# Changing a nanobody against endoribonuclease HigB

Our target was the bacterial endoribonuclease HigB: MAFAKIKHRGLKEVFIKGRSSRIGYQYQANATRILDFLDVIHELEDCNGYRDFHSLKGNRKGQYAMSVSGNYRIVFTYRDGDVTIEDFADYH

Our starting nanobody, numbered sequentially rather than by an antibody scheme, was: QLQLVESGGGLVQAGGSLRLSCTASGSADGMGWFRQGPGKEREFVAYIVLNSGSLYYADSVKGRFTISRDNAKNTLYLQMNSLKSEDTAVYYCAAHLYSRGREMVWGKGTRVTVSS

Modelled complex:
Amino acid sequence: MAFAKIKHRGLKEVFIKGRSSRIGYQYQANATRILDFLDVIHELEDCNGYRDFHSLKGNRKGQYAMSVSGNYRIVFTYRDGDVTIEDFADYH
Amino acid sequence: QLQLVESGGGLVQAGGSLRLSCTASGSADGMGWFRQGPGKEREFVAYIVLNSGSLYYADSVKGRFTISRDNAKNTLYLQMNSLKSEDTAVYYCAAHLYSRGREMVWGKGTRVTVSS
């Protein structure tokens, strides 16, 4: 597993159990796909082009996002081959 | 040690098709395709986890490109349909060896040019 930590309880449940009552049902399949992808990556640049991957600015500088839906993102950090899942956030 | 040899690149008109091949000299745990266009960062194209068969595609190629593998020939394919000028790039085959601390091995690349 490439995850150092999953800080969002709903995403942790989705990753471990395949489901969570804390994540809207319509997002769970995409969230699972993104978490599985991040589990197999080995370098941050391998994310370029997948699910609108991009670096964040402002108070989230140093963090990255991938799109779950048009308005929801999985936010994560990367350090020395390890991914930390920081948040499941609505960015409008 | 592990070597990857790409082939199948070339010049093709927009809307056309190409099939890239990548032959590996040994076993891998996952394989995929990446590309680098002129003046751009290398970007993900497609990936397959070899033991599970799980497939991943970049947003820009989903529905147009298909990754597949011939296990008997140790060869990875990328079928590229409905090609666009934006697909012009050097395409690299890559393989992961999880037993070696997630080492990724890269091929030397094959050039694809899509003309309008």

Every structure and every shift in binding described here was computed, not measured.

## N51->D

We began with N51->D, at a nanobody position that had no stable contact with HigB. If tested, the prediction said, this mutant should come out behind its parent, the starting design, so it was dropped. The aspartate found no steady partner either. Elsewhere, the nanobody's V49 settled against target V40, and its R102 gained a hydrogen bond to target H42, but neither explained the setback.

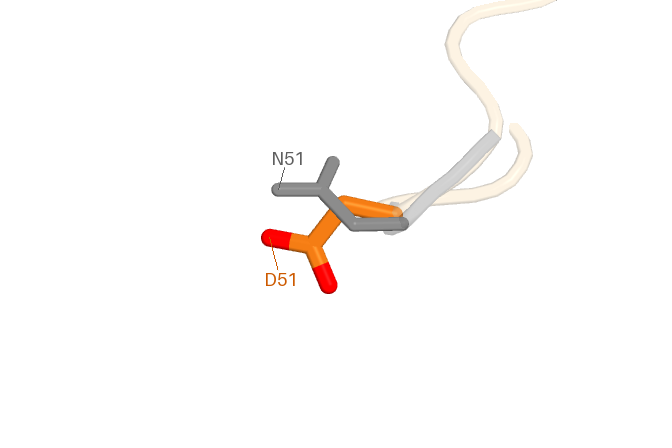
N51->D, with no target residue near enough to draw; close-ups show old side chains in gray, new ones in orange and target residues in blue. The close-ups each come from a single predicted structure, whose polar contacts are dashed; the text goes by what most predictions agree on, which may be fewer bonds.

## V49->S and M104->R

Next came V49->S with M104->R. The valine had only grazed target V40, and the methionine target D46. The pair was predicted to be strongly affinity-enhancing, and this mutant became the parent. S49 made no lasting contact, while R104 lay against the target's H42 and E43 and formed salt bridges with E43 and D46. A positive charge beside that acidic patch was the likely benefit, though this mutant alone could not separate the changes.

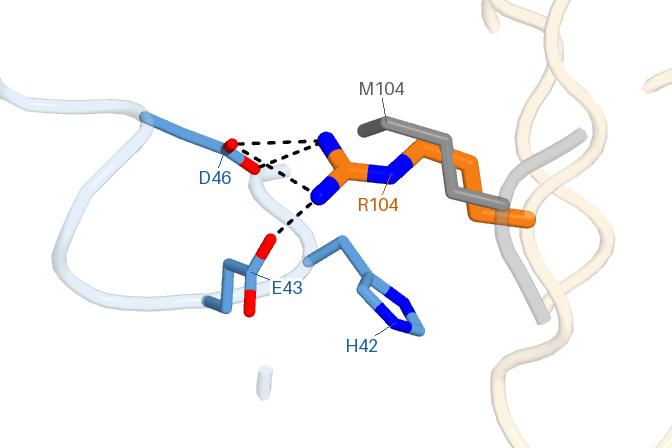
M104->R, with target H42, E43 and D46.

## R104->M

R104->M kept S49 but removed the arginine that touched target H42, E43 and D46. Set against the parent, its predicted binding was far inferior, and it could not be placed reliably on HigB. That pointed to the arginine as the main source of the earlier gain, and R104 stayed.

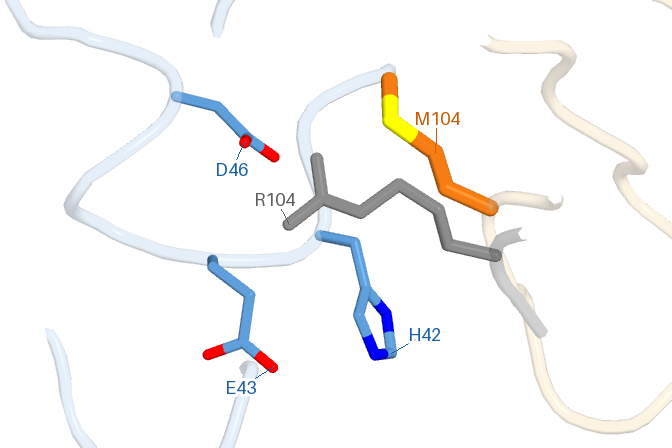
R104->M, beside target H42, E43 and D46.

## Y56->V and H96->Q

Y56->V replaced a tyrosine resting on target D36, F37 and Y50. Alongside it, H96->Q replaced a histidine that hydrogen-bonded to the target's V40 backbone and leaned on I41 and H42. Basically, the pair pushed predicted binding sharply downward.

V56 kept target F37 and Y50 but lost D36, and Q96 only brushed target V40 and H42. The nanobody also lost its L55 bond to target R33 and its R104 bridge to target E43, while its K62 neared the target's similarly charged R51. Either change could have been responsible, and neither was kept.

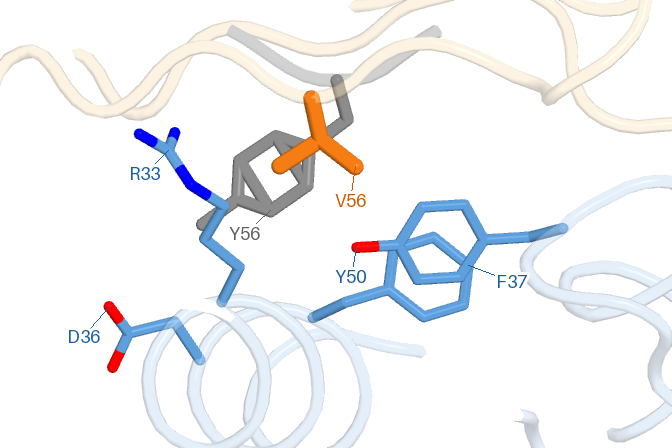
Y56->V, with target R33, D36, F37 and Y50.

## R102->N

R102->N shortened a residue that touched target M1 and G81, hydrogen-bonded to the G81 backbone, and used its own backbone to bond with target H42. The change hurt predicted binding badly. Asparagine kept only the bond to H42, and the nanobody's R104 lost its bridge to target E43. The new side chain probably lacked arginine's reach.

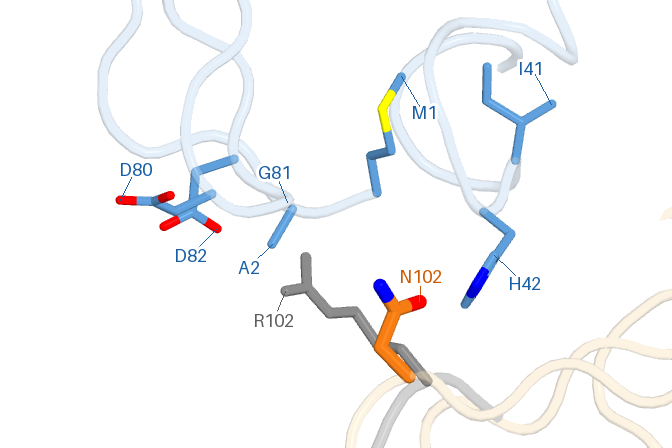
R102->N, with target residues including M1, H42 and G81.

## Y56->V

Now Y56->V came alone, removing the ring that lay on target D36, F37 and Y50. Engineered into the parent, it greatly loosened modelled binding, and no dependable arrangement of the complex emerged. So this change was harmful without H96->Q, perhaps because a small branched side chain could not cover the same surface.

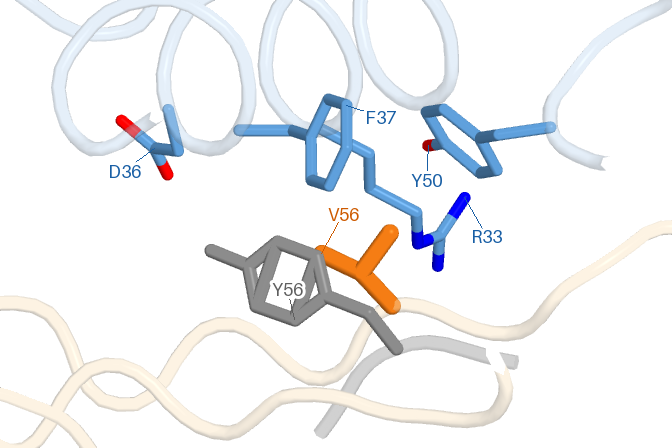
Y56->V, facing target R33, D36, F37 and Y50.

## E103->Q and R104->M

E103->Q altered a residue that just reached target H42, and R104->M removed the partner of target H42, E43 and D46. In a test, this mutant would be expected to finish far behind the parent. Its position on HigB was uncertain. Losing the arginine had already done comparable damage, so we learned little about glutamine at 103.

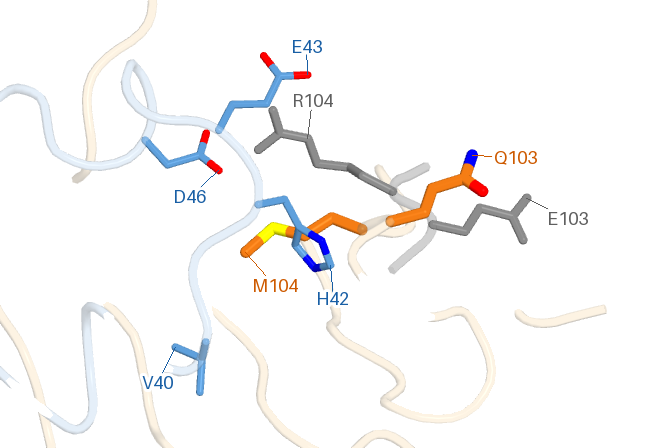
R104->M and E103->Q, with target V40, H42, E43 and D46.

## R102->F

R102->F put an aromatic ring in place of the arginine contacting target M1, H42 and G81. The computed verdict was strongly affinity-reducing, with no trustworthy structure to inspect. Bulk alone was apparently insufficient: phenylalanine's side chain offered neither a positive charge nor hydrogen-bond donors.

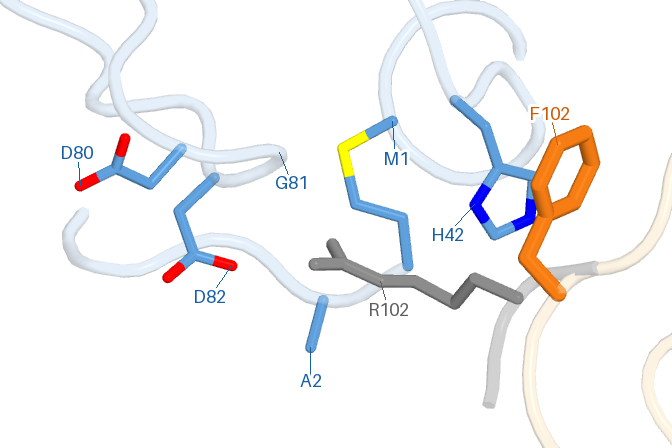
R102->F, among target residues including M1, H42 and G81.

## H96->D

H96->D replaced the histidine that bonded to the target's V40 backbone and rested on I41 and H42. Compared with the parent, its predicted binding was superior, and it became the new parent, carrying S49, D96 and R104.

Yet D96 only skimmed target V40 and H42, and R104 gave up its bridge to target E43. Meanwhile, the nanobody's R102 gained a hydrogen bond to the target's I41 backbone. The aspartate may have helped indirectly, by positioning that arginine, though the contacts did not settle this.

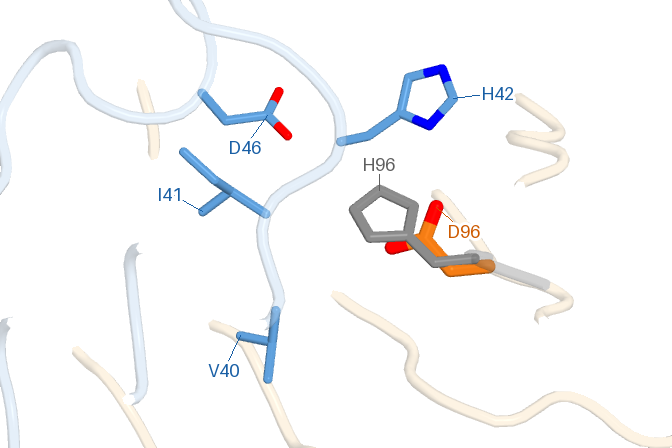
H96->D, with target V40, I41, H42 and D46.

## E103->T

E103->T exchanged a glutamate in glancing contact with target H42. Essentially, it moved predicted binding nowhere, so the parent stood. Threonine touched H42 just as lightly, suggesting that the negative charge here mattered little.

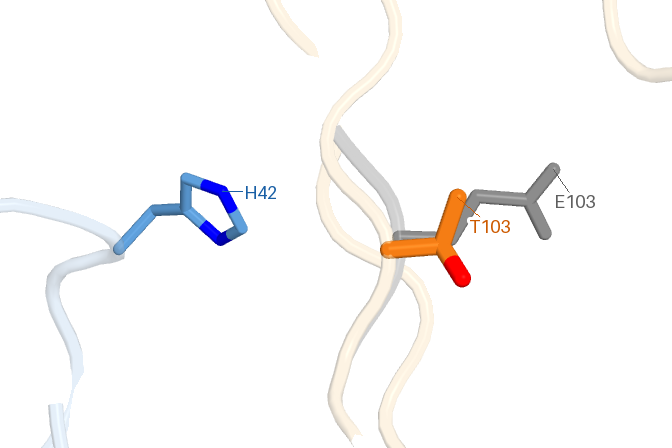
E103->T, next to target H42.

## L55->I

L55->I altered a residue whose backbone hydrogen-bonded to target R33. The change was about neutral for predicted binding and was not kept. Isoleucine held no persistent contact, so that bond probably contributed little.

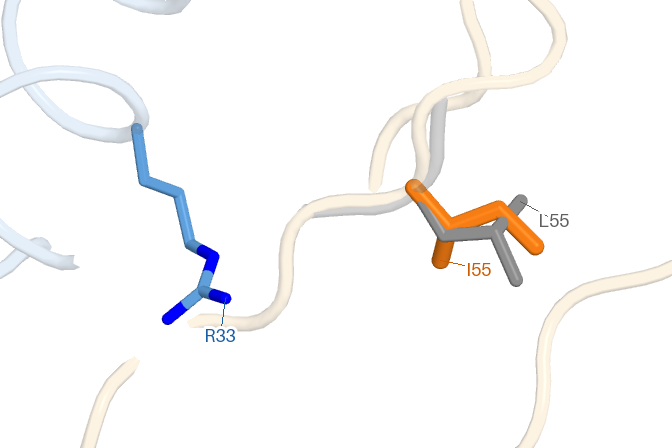
L55->I, next to target R33.

## L97->I

L97->I reshaped a leucine with no regular partner on HigB. Built into the parent, it roughly preserved modelled binding. Isoleucine also stayed out of steady contact, which likely explained the indifference. The parent kept its leucine.

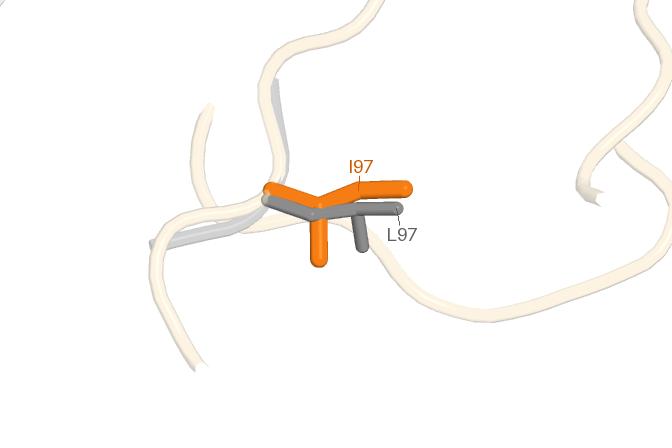
L97->I, with no target residue close enough to draw.

## Y56->K

Y56->K put a flexible, charged side chain where tyrosine met target D36, F37 and Y50. If tested, it should fall far behind the parent, according to the prediction. No convincing placement on HigB was found. Although lysine might have paired with target D36, it was presumably a poor substitute against the two aromatic rings.

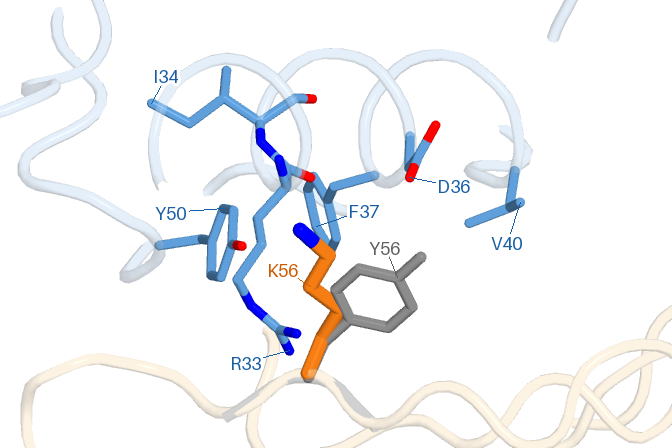
Y56->K, laid onto the earlier design's pose, with target residues including D36, F37 and Y50.

## Y47->E and R104->Q

Y47->E replaced a tyrosine at the edge of target V40. R104->Q replaced the arginine that now lay on target H42 and bridged to D46. Together they were computed to be strongly affinity-reducing, and the bound geometry was unresolved. Glutamine could not form the salt bridge, and an acid near the target's valine may have added a cost, but their shares were unknown.

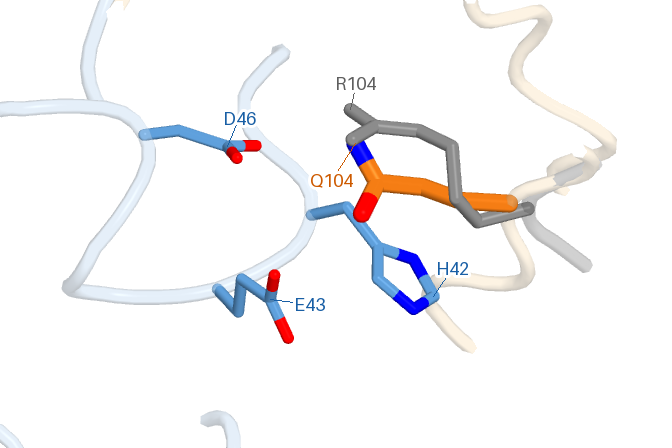
R104->Q, laid onto the earlier design's pose, with target H42, E43 and D46.

## Y98->F and R102->V

Here Y98->F accompanied R102->V. The tyrosine had hydrogen-bonded to the target's V40 backbone. In this parent, the arginine touched target M1 and bonded to the backbone of D39, V40 and I41. Against the parent, the mutant's predicted binding proved far inferior.

F98 still rested on target V40, while V102 scarcely reached target H42. Both side chains had lost their ability to donate hydrogen bonds, a plausible cause, though neither change was tried alone.

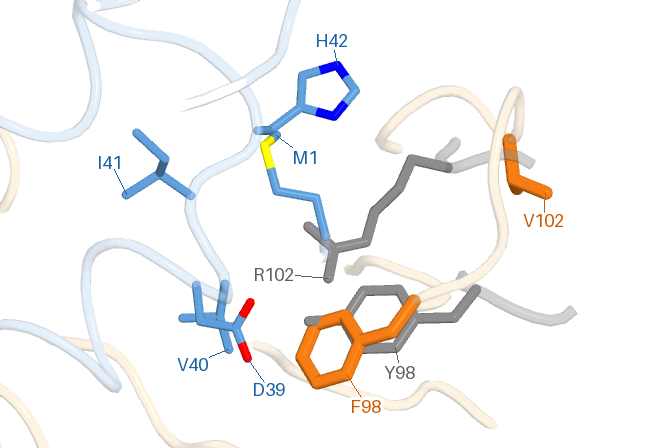
R102->V and Y98->F, with target M1, D39, V40, I41 and H42.

## R104->T

R104->T put a small polar residue in place of the arginine on target H42 and D46. Put simply, it drove predicted binding steeply downward. The complex was too uncertain to show new contacts, but threonine presumably lacked both the length and the charge to engage D46.

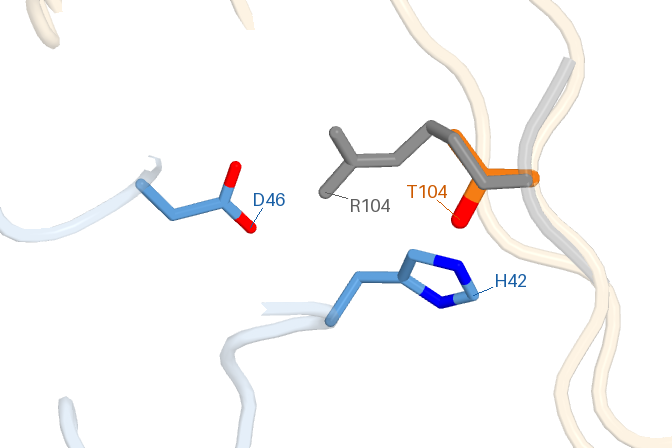
R104->T, laid onto the earlier design's pose, with target H42 and D46.

## D29->N and R104->M

D29->N altered a residue with no consistent target contact, while R104->M replaced the partner of target H42 and D46. The changes hurt predicted binding severely.

N29 remained unengaged. M104 still lay against H42, but the salt bridge was gone, as were the nanobody's bonds from Y98 to target V40 and from R102 to target I41. As with earlier replacements at 104, the missing charge seemed the likeliest cause.

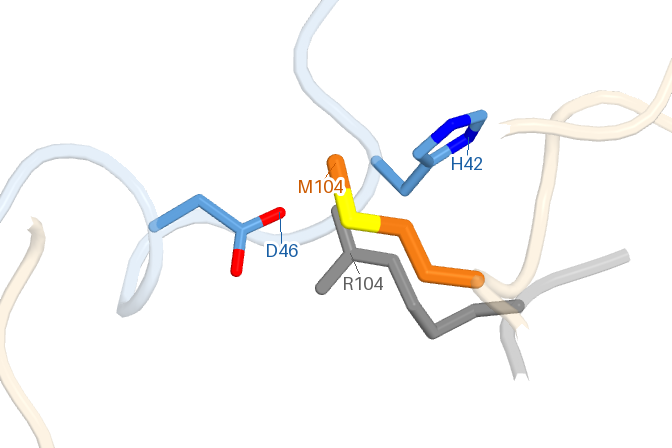
R104->M, with target H42 and D46.

## L55->T and L97->I

L55->T changed the residue whose backbone bonded to target R33, and L97->I changed one with no stable contact. Introduced into the parent, the pair left modelled binding about the same and was not carried forward. T55 kept the bond, which needed no particular side-chain group, and I97 again found no partner. Both positions seemed tolerant of these modest changes.

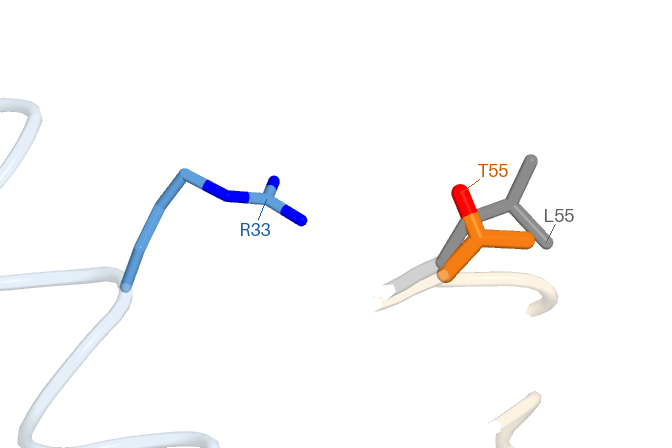
L55->T, next to target R33.

## Y47->I and Y56->L

Y47->I and Y56->L replaced two tyrosines, the first grazing target V40 and the second covering target D36, F37 and Y50. At the bench, this mutant would be expected to come out behind the parent.

I47 lightly touched target F37 and V40. L56 met target R33 and F37 but lost D36 and Y50, and the nanobody's Y98 lost its bond to target V40. Leucine probably filled the ring's place only partly, although the change at 47 could also have contributed.

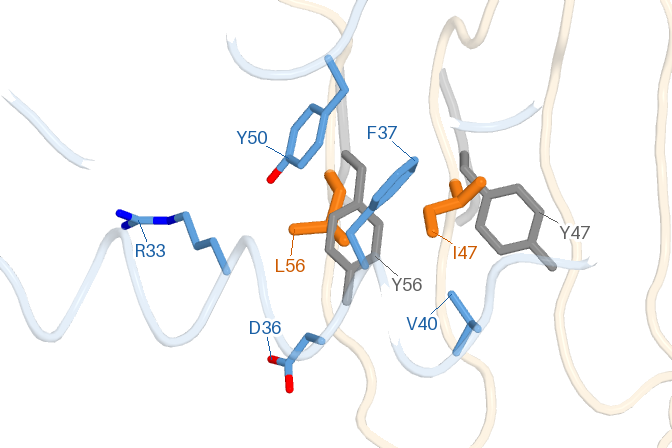
Y56->L and Y47->I, with target R33, D36, F37, V40 and Y50.

## V49->S, H96->D and M104->R together

The best design carried V49->S, H96->D and M104->R. It was predicted to bind far better than the starting nanobody, and its interface was modelled with confidence.

Its sequence was: QLQLVESGGGLVQAGGSLRLSCTASGSADGMGWFRQGPGKEREFVAYISLNSGSLYYADSVKGRFTISRDNAKNTLYLQMNSLKSEDTAVYYCAADLYSRGRERVWGKGTRVTVSS

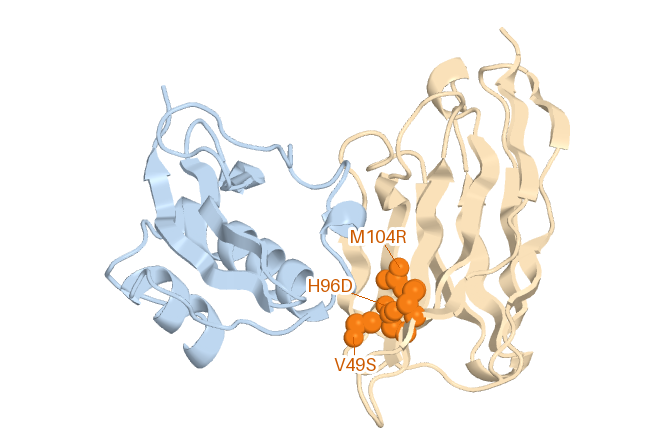
The whole final complex, with HigB in pale blue, the nanobody in pale orange and side chains that differ from the start as orange spheres.

So what did HigB want from a binder? The predictions favored arginine at nanobody position 104, lying on target H42 and pairing with D46. They favored another arginine at 102, donating hydrogen bonds to the target backbone from D39 to I41, and tyrosine at 56, spread across target D36, F37 and Y50. At 96 they preferred aspartate to histidine, despite its faint direct contact.

Other contacts were present but never tested individually. The nanobody's Y98 bonded to the target's V40 backbone, its F44 rested on target F37 and Y50, and its R42 paired with target E43 and E45. Its F44 and D59 also hydrogen-bonded along the target loop from N48 to D52.

Nanobody positions 55, 97 and 103 accepted modest changes without predicted gain. What the predictions argued against was aspartate at 51, an uncharged residue at 102 or 104, and a non-aromatic side chain at 56.